# Mutating a minibinder against ribosomal protein uL22

The binder covers a largely helical surface of the large ribosomal subunit protein uL22 from an unclassified Candidatus Omnitrophota bacterium, where basic side chains flank a hydrophobic patch.

Target sequence: MITRASARYVRISPRKTRKVMDMVRGMSVVKAEALLSHLSKRPCLYIKRVLKSAVDSADKLFHIPASSLYISLIKADQGPIIKRFKAASMGRAGEFLHRTSHIIIELDKIKVPERKVTVKTGKTEKEVQIKKKQTTRRTERK

The starting binder, 68 residues long: QHPSYEELMERRQFIMEFIGDIWRIPSPAKRVEMFTILKEGVRDPYMRRVISANIAQAKRDLAAELAQ

Binder helix 1 runs past target R15, K19, M23, L39 and K41, while helix 2 lies against target M27, K31, A34, L35 and H38. All structures and effects on binding are computed, not measured. Each mutant is made from the running best and compared with it, and mutations always refer to the binder.

## E10->M/L38->V

The predicted effect is strongly unfavorable for binding. E10 in helix 1 forms salt bridges with target R15 and K19, and L38 in helix 2 rests on target L35. Methionine has no charge and valine has less reach, so either could be responsible. The mutant has no reliable modelled placement, and the starting design stays.

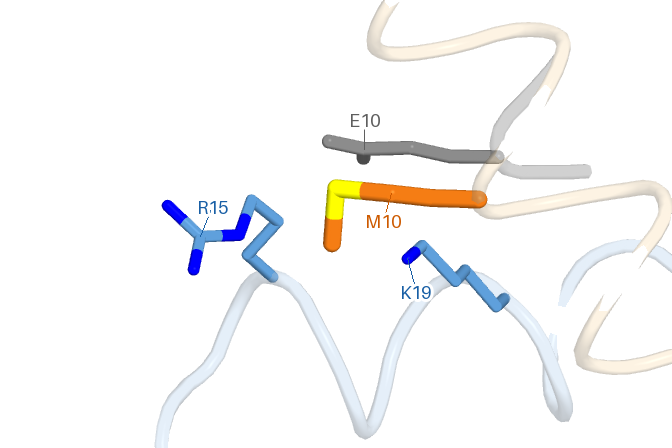
E10->M beside target R15 and K19, with the old side chain gray, the new one orange and target residues blue, as in all close-ups. Each close-up shows one of several predicted models, with close polar atoms joined by dashes; some don't hold up in repeat predictions, and the text doesn't count them.

## R11->L/G41->A

Predicted binding decreases sharply. Neither arginine nor leucine at position 11 in helix 1 holds a steady target contact. G41 in helix 2 grazes target D22, M23 and M27, whereas alanine packs against M23. The added contact does not explain the loss, and the pair is dropped.

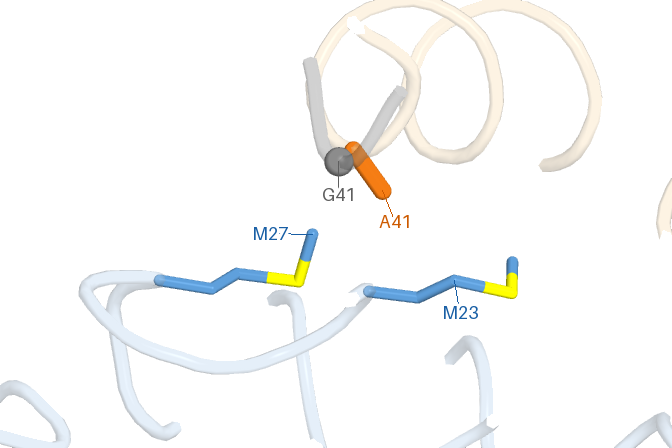
G41->A with target M23 and M27.

## E10->Y/W23->R

The predicted strength of binding grows. Y10 trades the glutamate's salt bridges for packing against target R15 and K19, whose long side chains can support an aromatic ring. Binder E7 takes over both salt bridges, although binder R11 now sits near the like-charged target K19 and binder K30 leaves target H38.

Position 23 in helix 1 has no steady target contact before or after, yet its contribution cannot be excluded. Both mutations enter the running best.

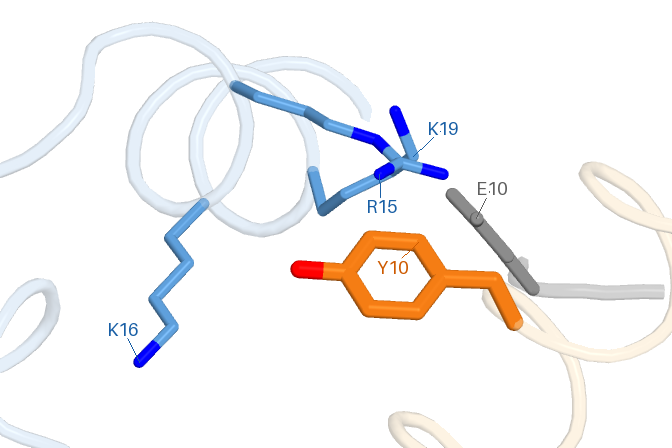
E10->Y with target R15, K16 and K19.

## D21->N/G41->W

This pair is predicted to be highly unfavorable, and it yields no trustworthy complex. D21 in helix 1 packs on target L39 and hydrogen-bonds to target S40, including its backbone. Asparagine removes the charge from that group, while tryptophan adds great bulk near target D22 and M23. Since alanine at 41 also accompanied a large loss, space there may be tight. Neither mutation is kept.

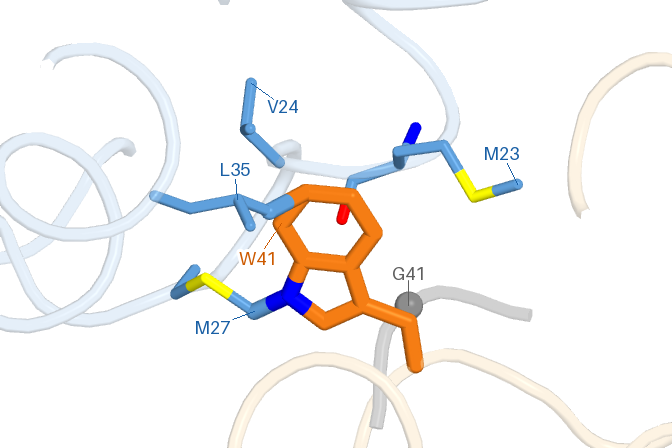
G41->W with target M23, V24, M27 and L35.

## E17->D/D21->G

Computed binding shows a large decrease. D17 in helix 1 keeps the salt bridge to target K41, but G21 gives up the contacts with target L39 and S40 and only brushes H38. Binder F18 loses target K41 and I37 loses target L35, while F14 gains target M23 and F18 gains L35. Removing the aspartate plausibly lets the helix shift, though the two mutations are not separated. The running best stands.

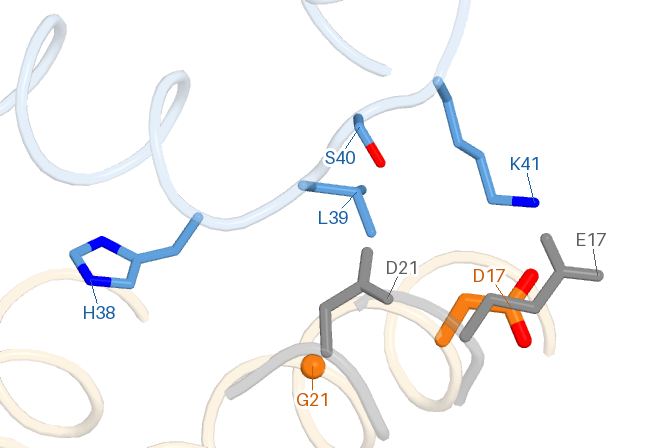
D21->G and E17->D with target H38, L39, S40 and K41.

## E7->F/E40->K

Predicted binding strength shrinks greatly, and the model cannot place the binder with confidence. E7 in helix 1 pairs with target R15 and K19, and E40 in helix 2 with target K31. Phenylalanine cannot form salt bridges and lysine should repel K31, so the pair probably spoils charge matching on both helices. It is discarded.

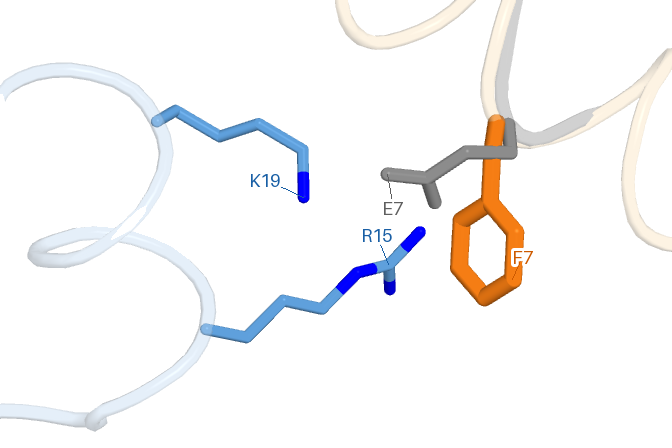
E7->F, overlaid on the earlier pose, with target R15 and K19.

## I25->L/I37->S

The modelled effect on binding is very unfavorable. I25, in the loop between the helices, leans on target H38, and I37 in helix 2 spans target M27, K31 and L35. Leucine changes only the branching, but small, polar serine is a poor substitute on a hydrophobic patch. With no dependable pose that suspicion stays unconfirmed, and both isoleucines remain.

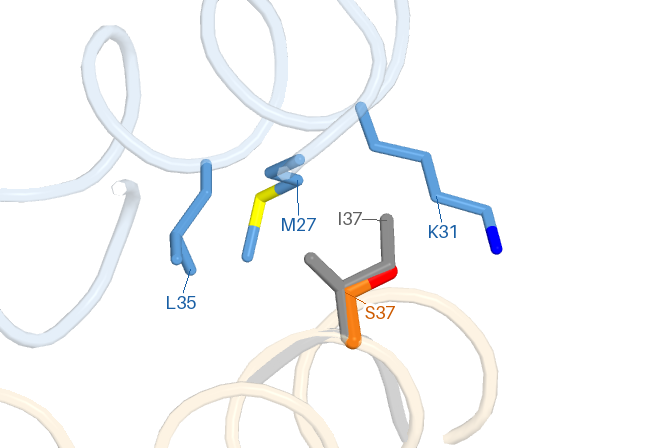
I37->S, overlaid on the earlier pose, with target M27, K31 and L35.

## Y10->W/I25->T

Predicted binding decreases. W10 adds target K16 to the packing against R15 and K19, and T25 keeps touching target H38 while gaining a hydrogen bond to it. Binder F14, however, loses target K41. The contacts offer no clear explanation, and show that extra interactions need not improve a design. The mutant is set aside.

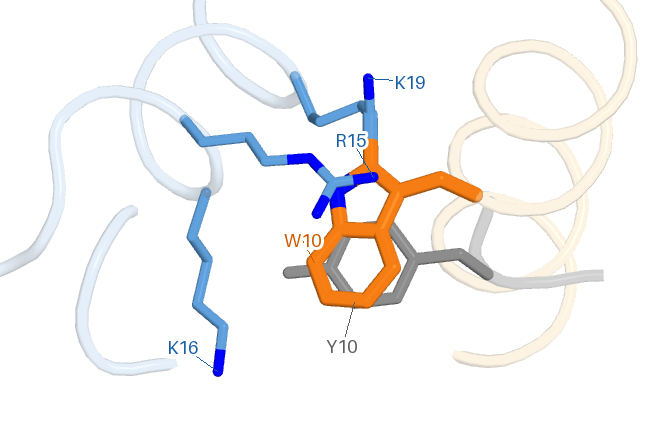
Y10->W with target R15, K16 and K19.

## Y10->M/F18->Y

For this mutant, expected binding weakens drastically and no convincing pose emerges. Methionine removes the ring lying against target R15 and K19. F18 in helix 1 nestles among target M23, L39, K41 and C44, where tyrosine's hydroxyl may lack room or a polar partner. Either mutation could be at fault, and neither is retained.

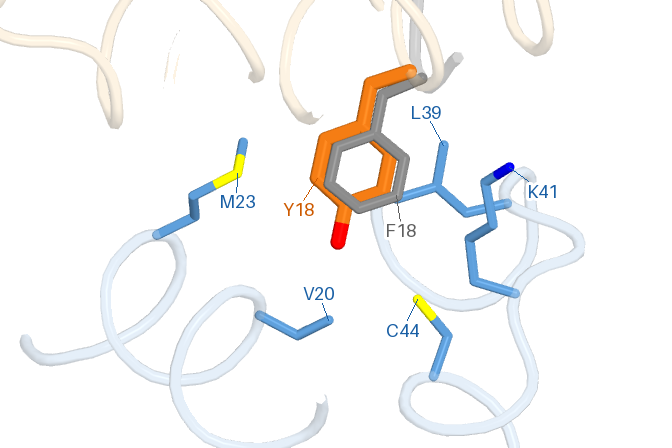
F18->Y with target V20, M23, L39, K41 and C44.

## Y10->Q/I25->Y

The effect is computed to be strongly unfavorable, leaving the binder's position uncertain. Glutamine offers target R15 and K19 neither a ring nor a negative charge. Tyrosine at 25 asks the loop to fit a much larger group beside target H38. Both are plausible costs, and the running best is unchanged.

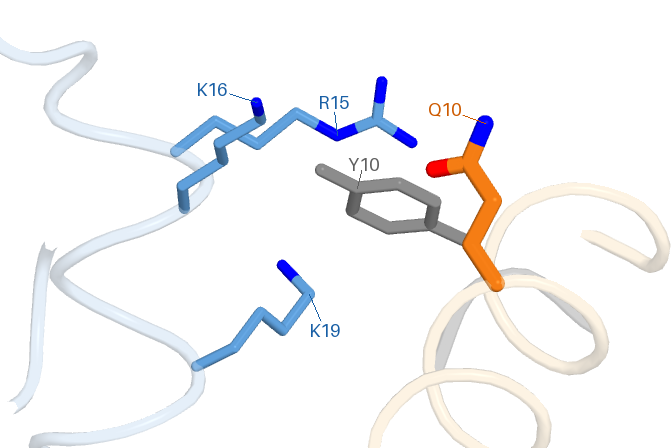
Y10->Q, overlaid on the earlier pose, with target R15, K16 and K19.

## E7->D/F18->L

There is little change in predicted binding. The shorter D7 holds target R15 but loses K19, and L18 keeps target M23 and L39 but loses K41 and C44. Binder D21 replaces E17 as the salt-bridge partner of target K41, and binder K30 returns to target H38. These gains may offset the losses, but the mutant is not adopted.

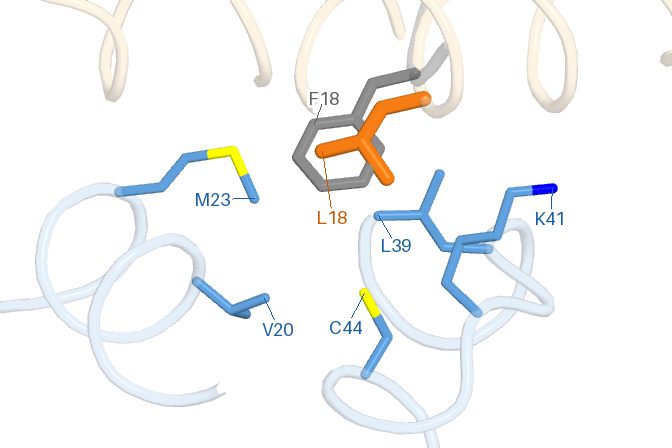
F18->L with target V20, M23, L39, K41 and C44.

## F14->L/M34->I

Modelled binding strengthens. In helix 1, L14 keeps the phenylalanine's contact with target K19 and releases K41. In helix 2, I34 adds target L35 to the methionine's contacts with A34 and H38. Binder Y10 also reaches target K16. Compact aliphatic side chains may seat the helices better, although the credit cannot be divided. Both mutations join the running best.

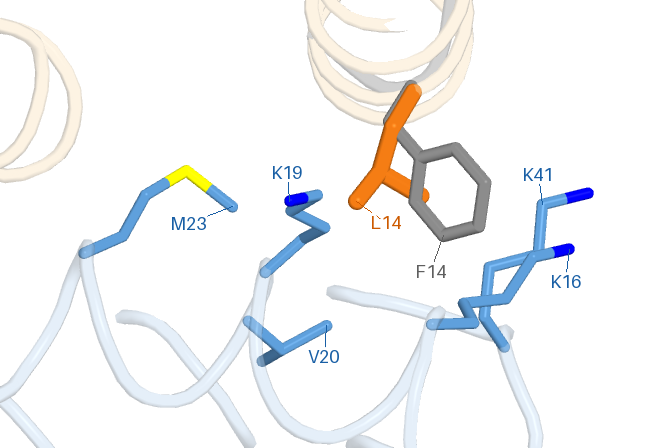
F14->L with target K16, K19, V20, M23 and K41.

## L14->R/E40->M

The prediction is heavily unfavorable for binding, with no well-defined complex. Arginine puts a positive charge where L14 packs against target K19. Methionine could preserve E40's packing on target K31, but not its salt bridge. Both mutations make the binder more positive opposite a basic surface, a likely reason for the loss. They are rejected.

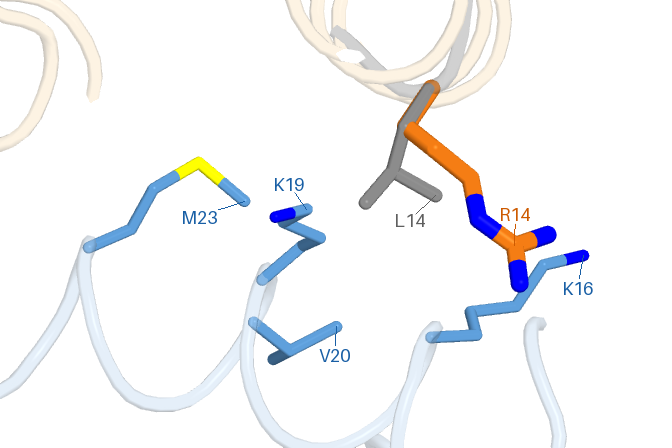
L14->R, overlaid on the earlier pose, with target K16, K19, V20 and M23.

## I15->M/I34->E

Predicted binding falls steeply, and the binder finds no reliable placement. I15 in helix 1 only skims target M23, whereas I34 lies against target A34, L35 and H38. Burying a carboxylate on that mostly nonpolar surface is probably costly, although M15 could also contribute. The running best keeps both isoleucines.

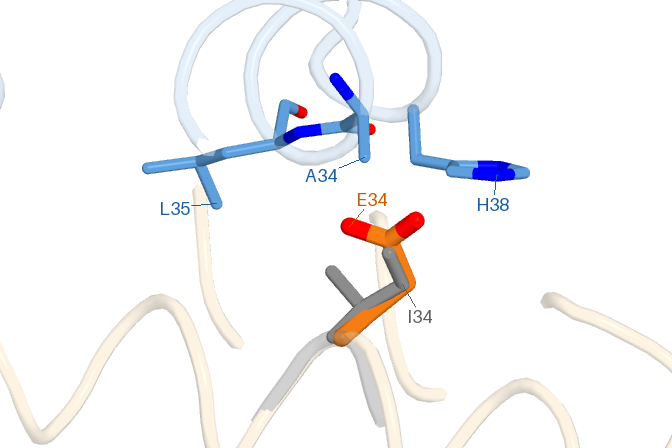
I34->E, overlaid on the earlier pose, with target A34, L35 and H38.

## F18->M/L38->V

Computed binding strength shrinks markedly, without a credible pose. Flexible methionine replaces the ring among target M23, L39, K41 and C44, and valine shortens the side chain facing target L35. L38->V has now accompanied two large losses, which suggests that leucine's length or helix preference matters, though each time it had a partner. The pair is dropped.

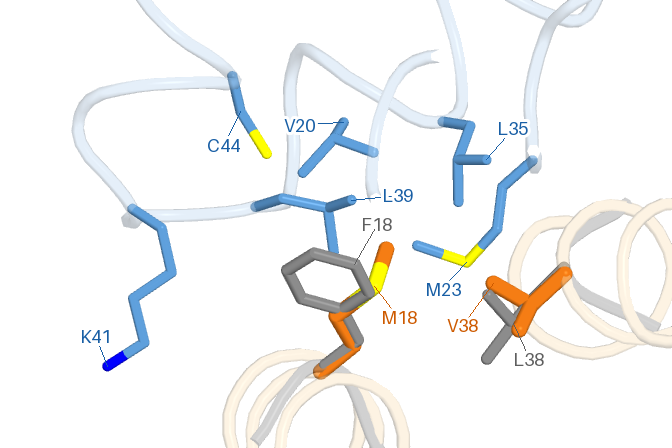
F18->M and L38->V, overlaid on the earlier pose, with target V20, M23, L35, L39, K41 and C44.

## Y10->E/R11->M

The predicted effect is favorable for binding. E10 gives up the tyrosine's packing on target R15, K16 and K19 and restores the salt bridges to R15 and K19, while binder E7 releases K19. R11 had a salt bridge to target D22 but pressed against the like-charged K19. M11 packs on target K19 and M23 without that repulsion.

Better charge matching is a reasonable inference, but removing R11 is no guarantee, given the loss with R11->L/G41->A. Both mutations pass into the running best.

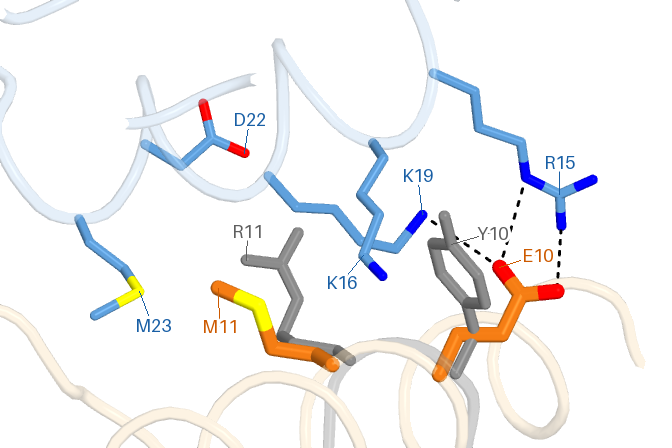
Y10->E and R11->M with target R15, K16, K19, D22 and M23.

## E17->L/I37->V

Predicted binding strength persists at about the same level. L17 loses the salt bridges to target K16 and K41 but still packs on K41, and V37 retains the contacts with target M27, K31 and L35. Packing appears sufficient at both positions in this pairing. The running best stays.

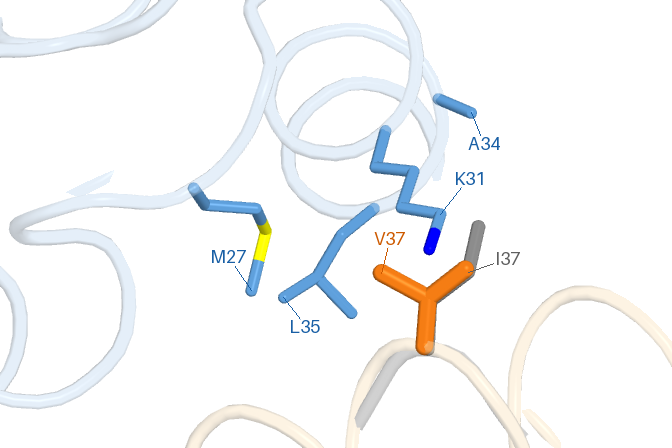
I37->V with target M27, K31, A34 and L35.

## R11->M/F14->L/W23->R/M34->I

The best design overall comes from the Y10->E/R11->M mutant and carries these four net mutations, with position 10 back at glutamate. Its interface is modelled with confidence, and it is predicted to bind far better than the starting design.

Final sequence: QHPSYEELMEMRQLIMEFIGDIRRIPSPAKRVEIFTILKEGVRDPYMRRVISANIAQAKRDLAAELAQ

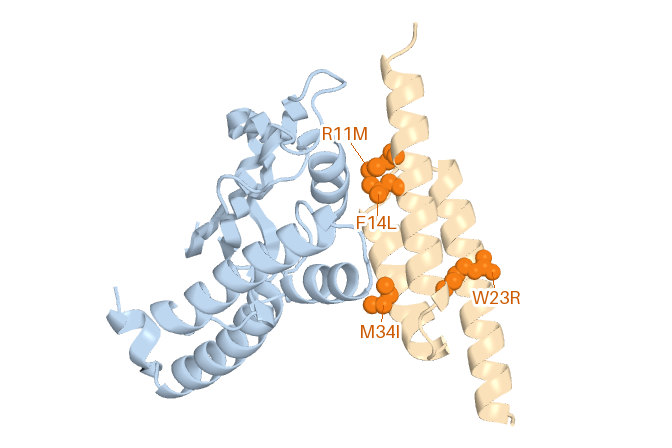
The final complex, with the target pale blue, the binder pale orange and side chains that differ from the start as orange spheres.

Because mutations came in pairs, preferences at single positions are inferences. The predictions favor a hydrophobic center: binder F18 against target M23, L39 and C44, I34, I37 and L38 around target L35, and M11 and L14 along target K19. Binder I22 and I25 add packing on target L39 and H38. Leucine at 18 and valine at 37 appear tolerated.

Around this center they favor acidic side chains, with binder E10 facing target R15 and K19, D21 hydrogen-bonding to target S40, and E40 facing target K31. Tyrosine can serve at 10, and position 17 seems able to meet target K41 with either glutamate or leucine. The changes to avoid are positive charge facing the target's lysines, polar groups at binder positions 18, 34 and 37, loss of D21, valine at 38, and added bulk at G41.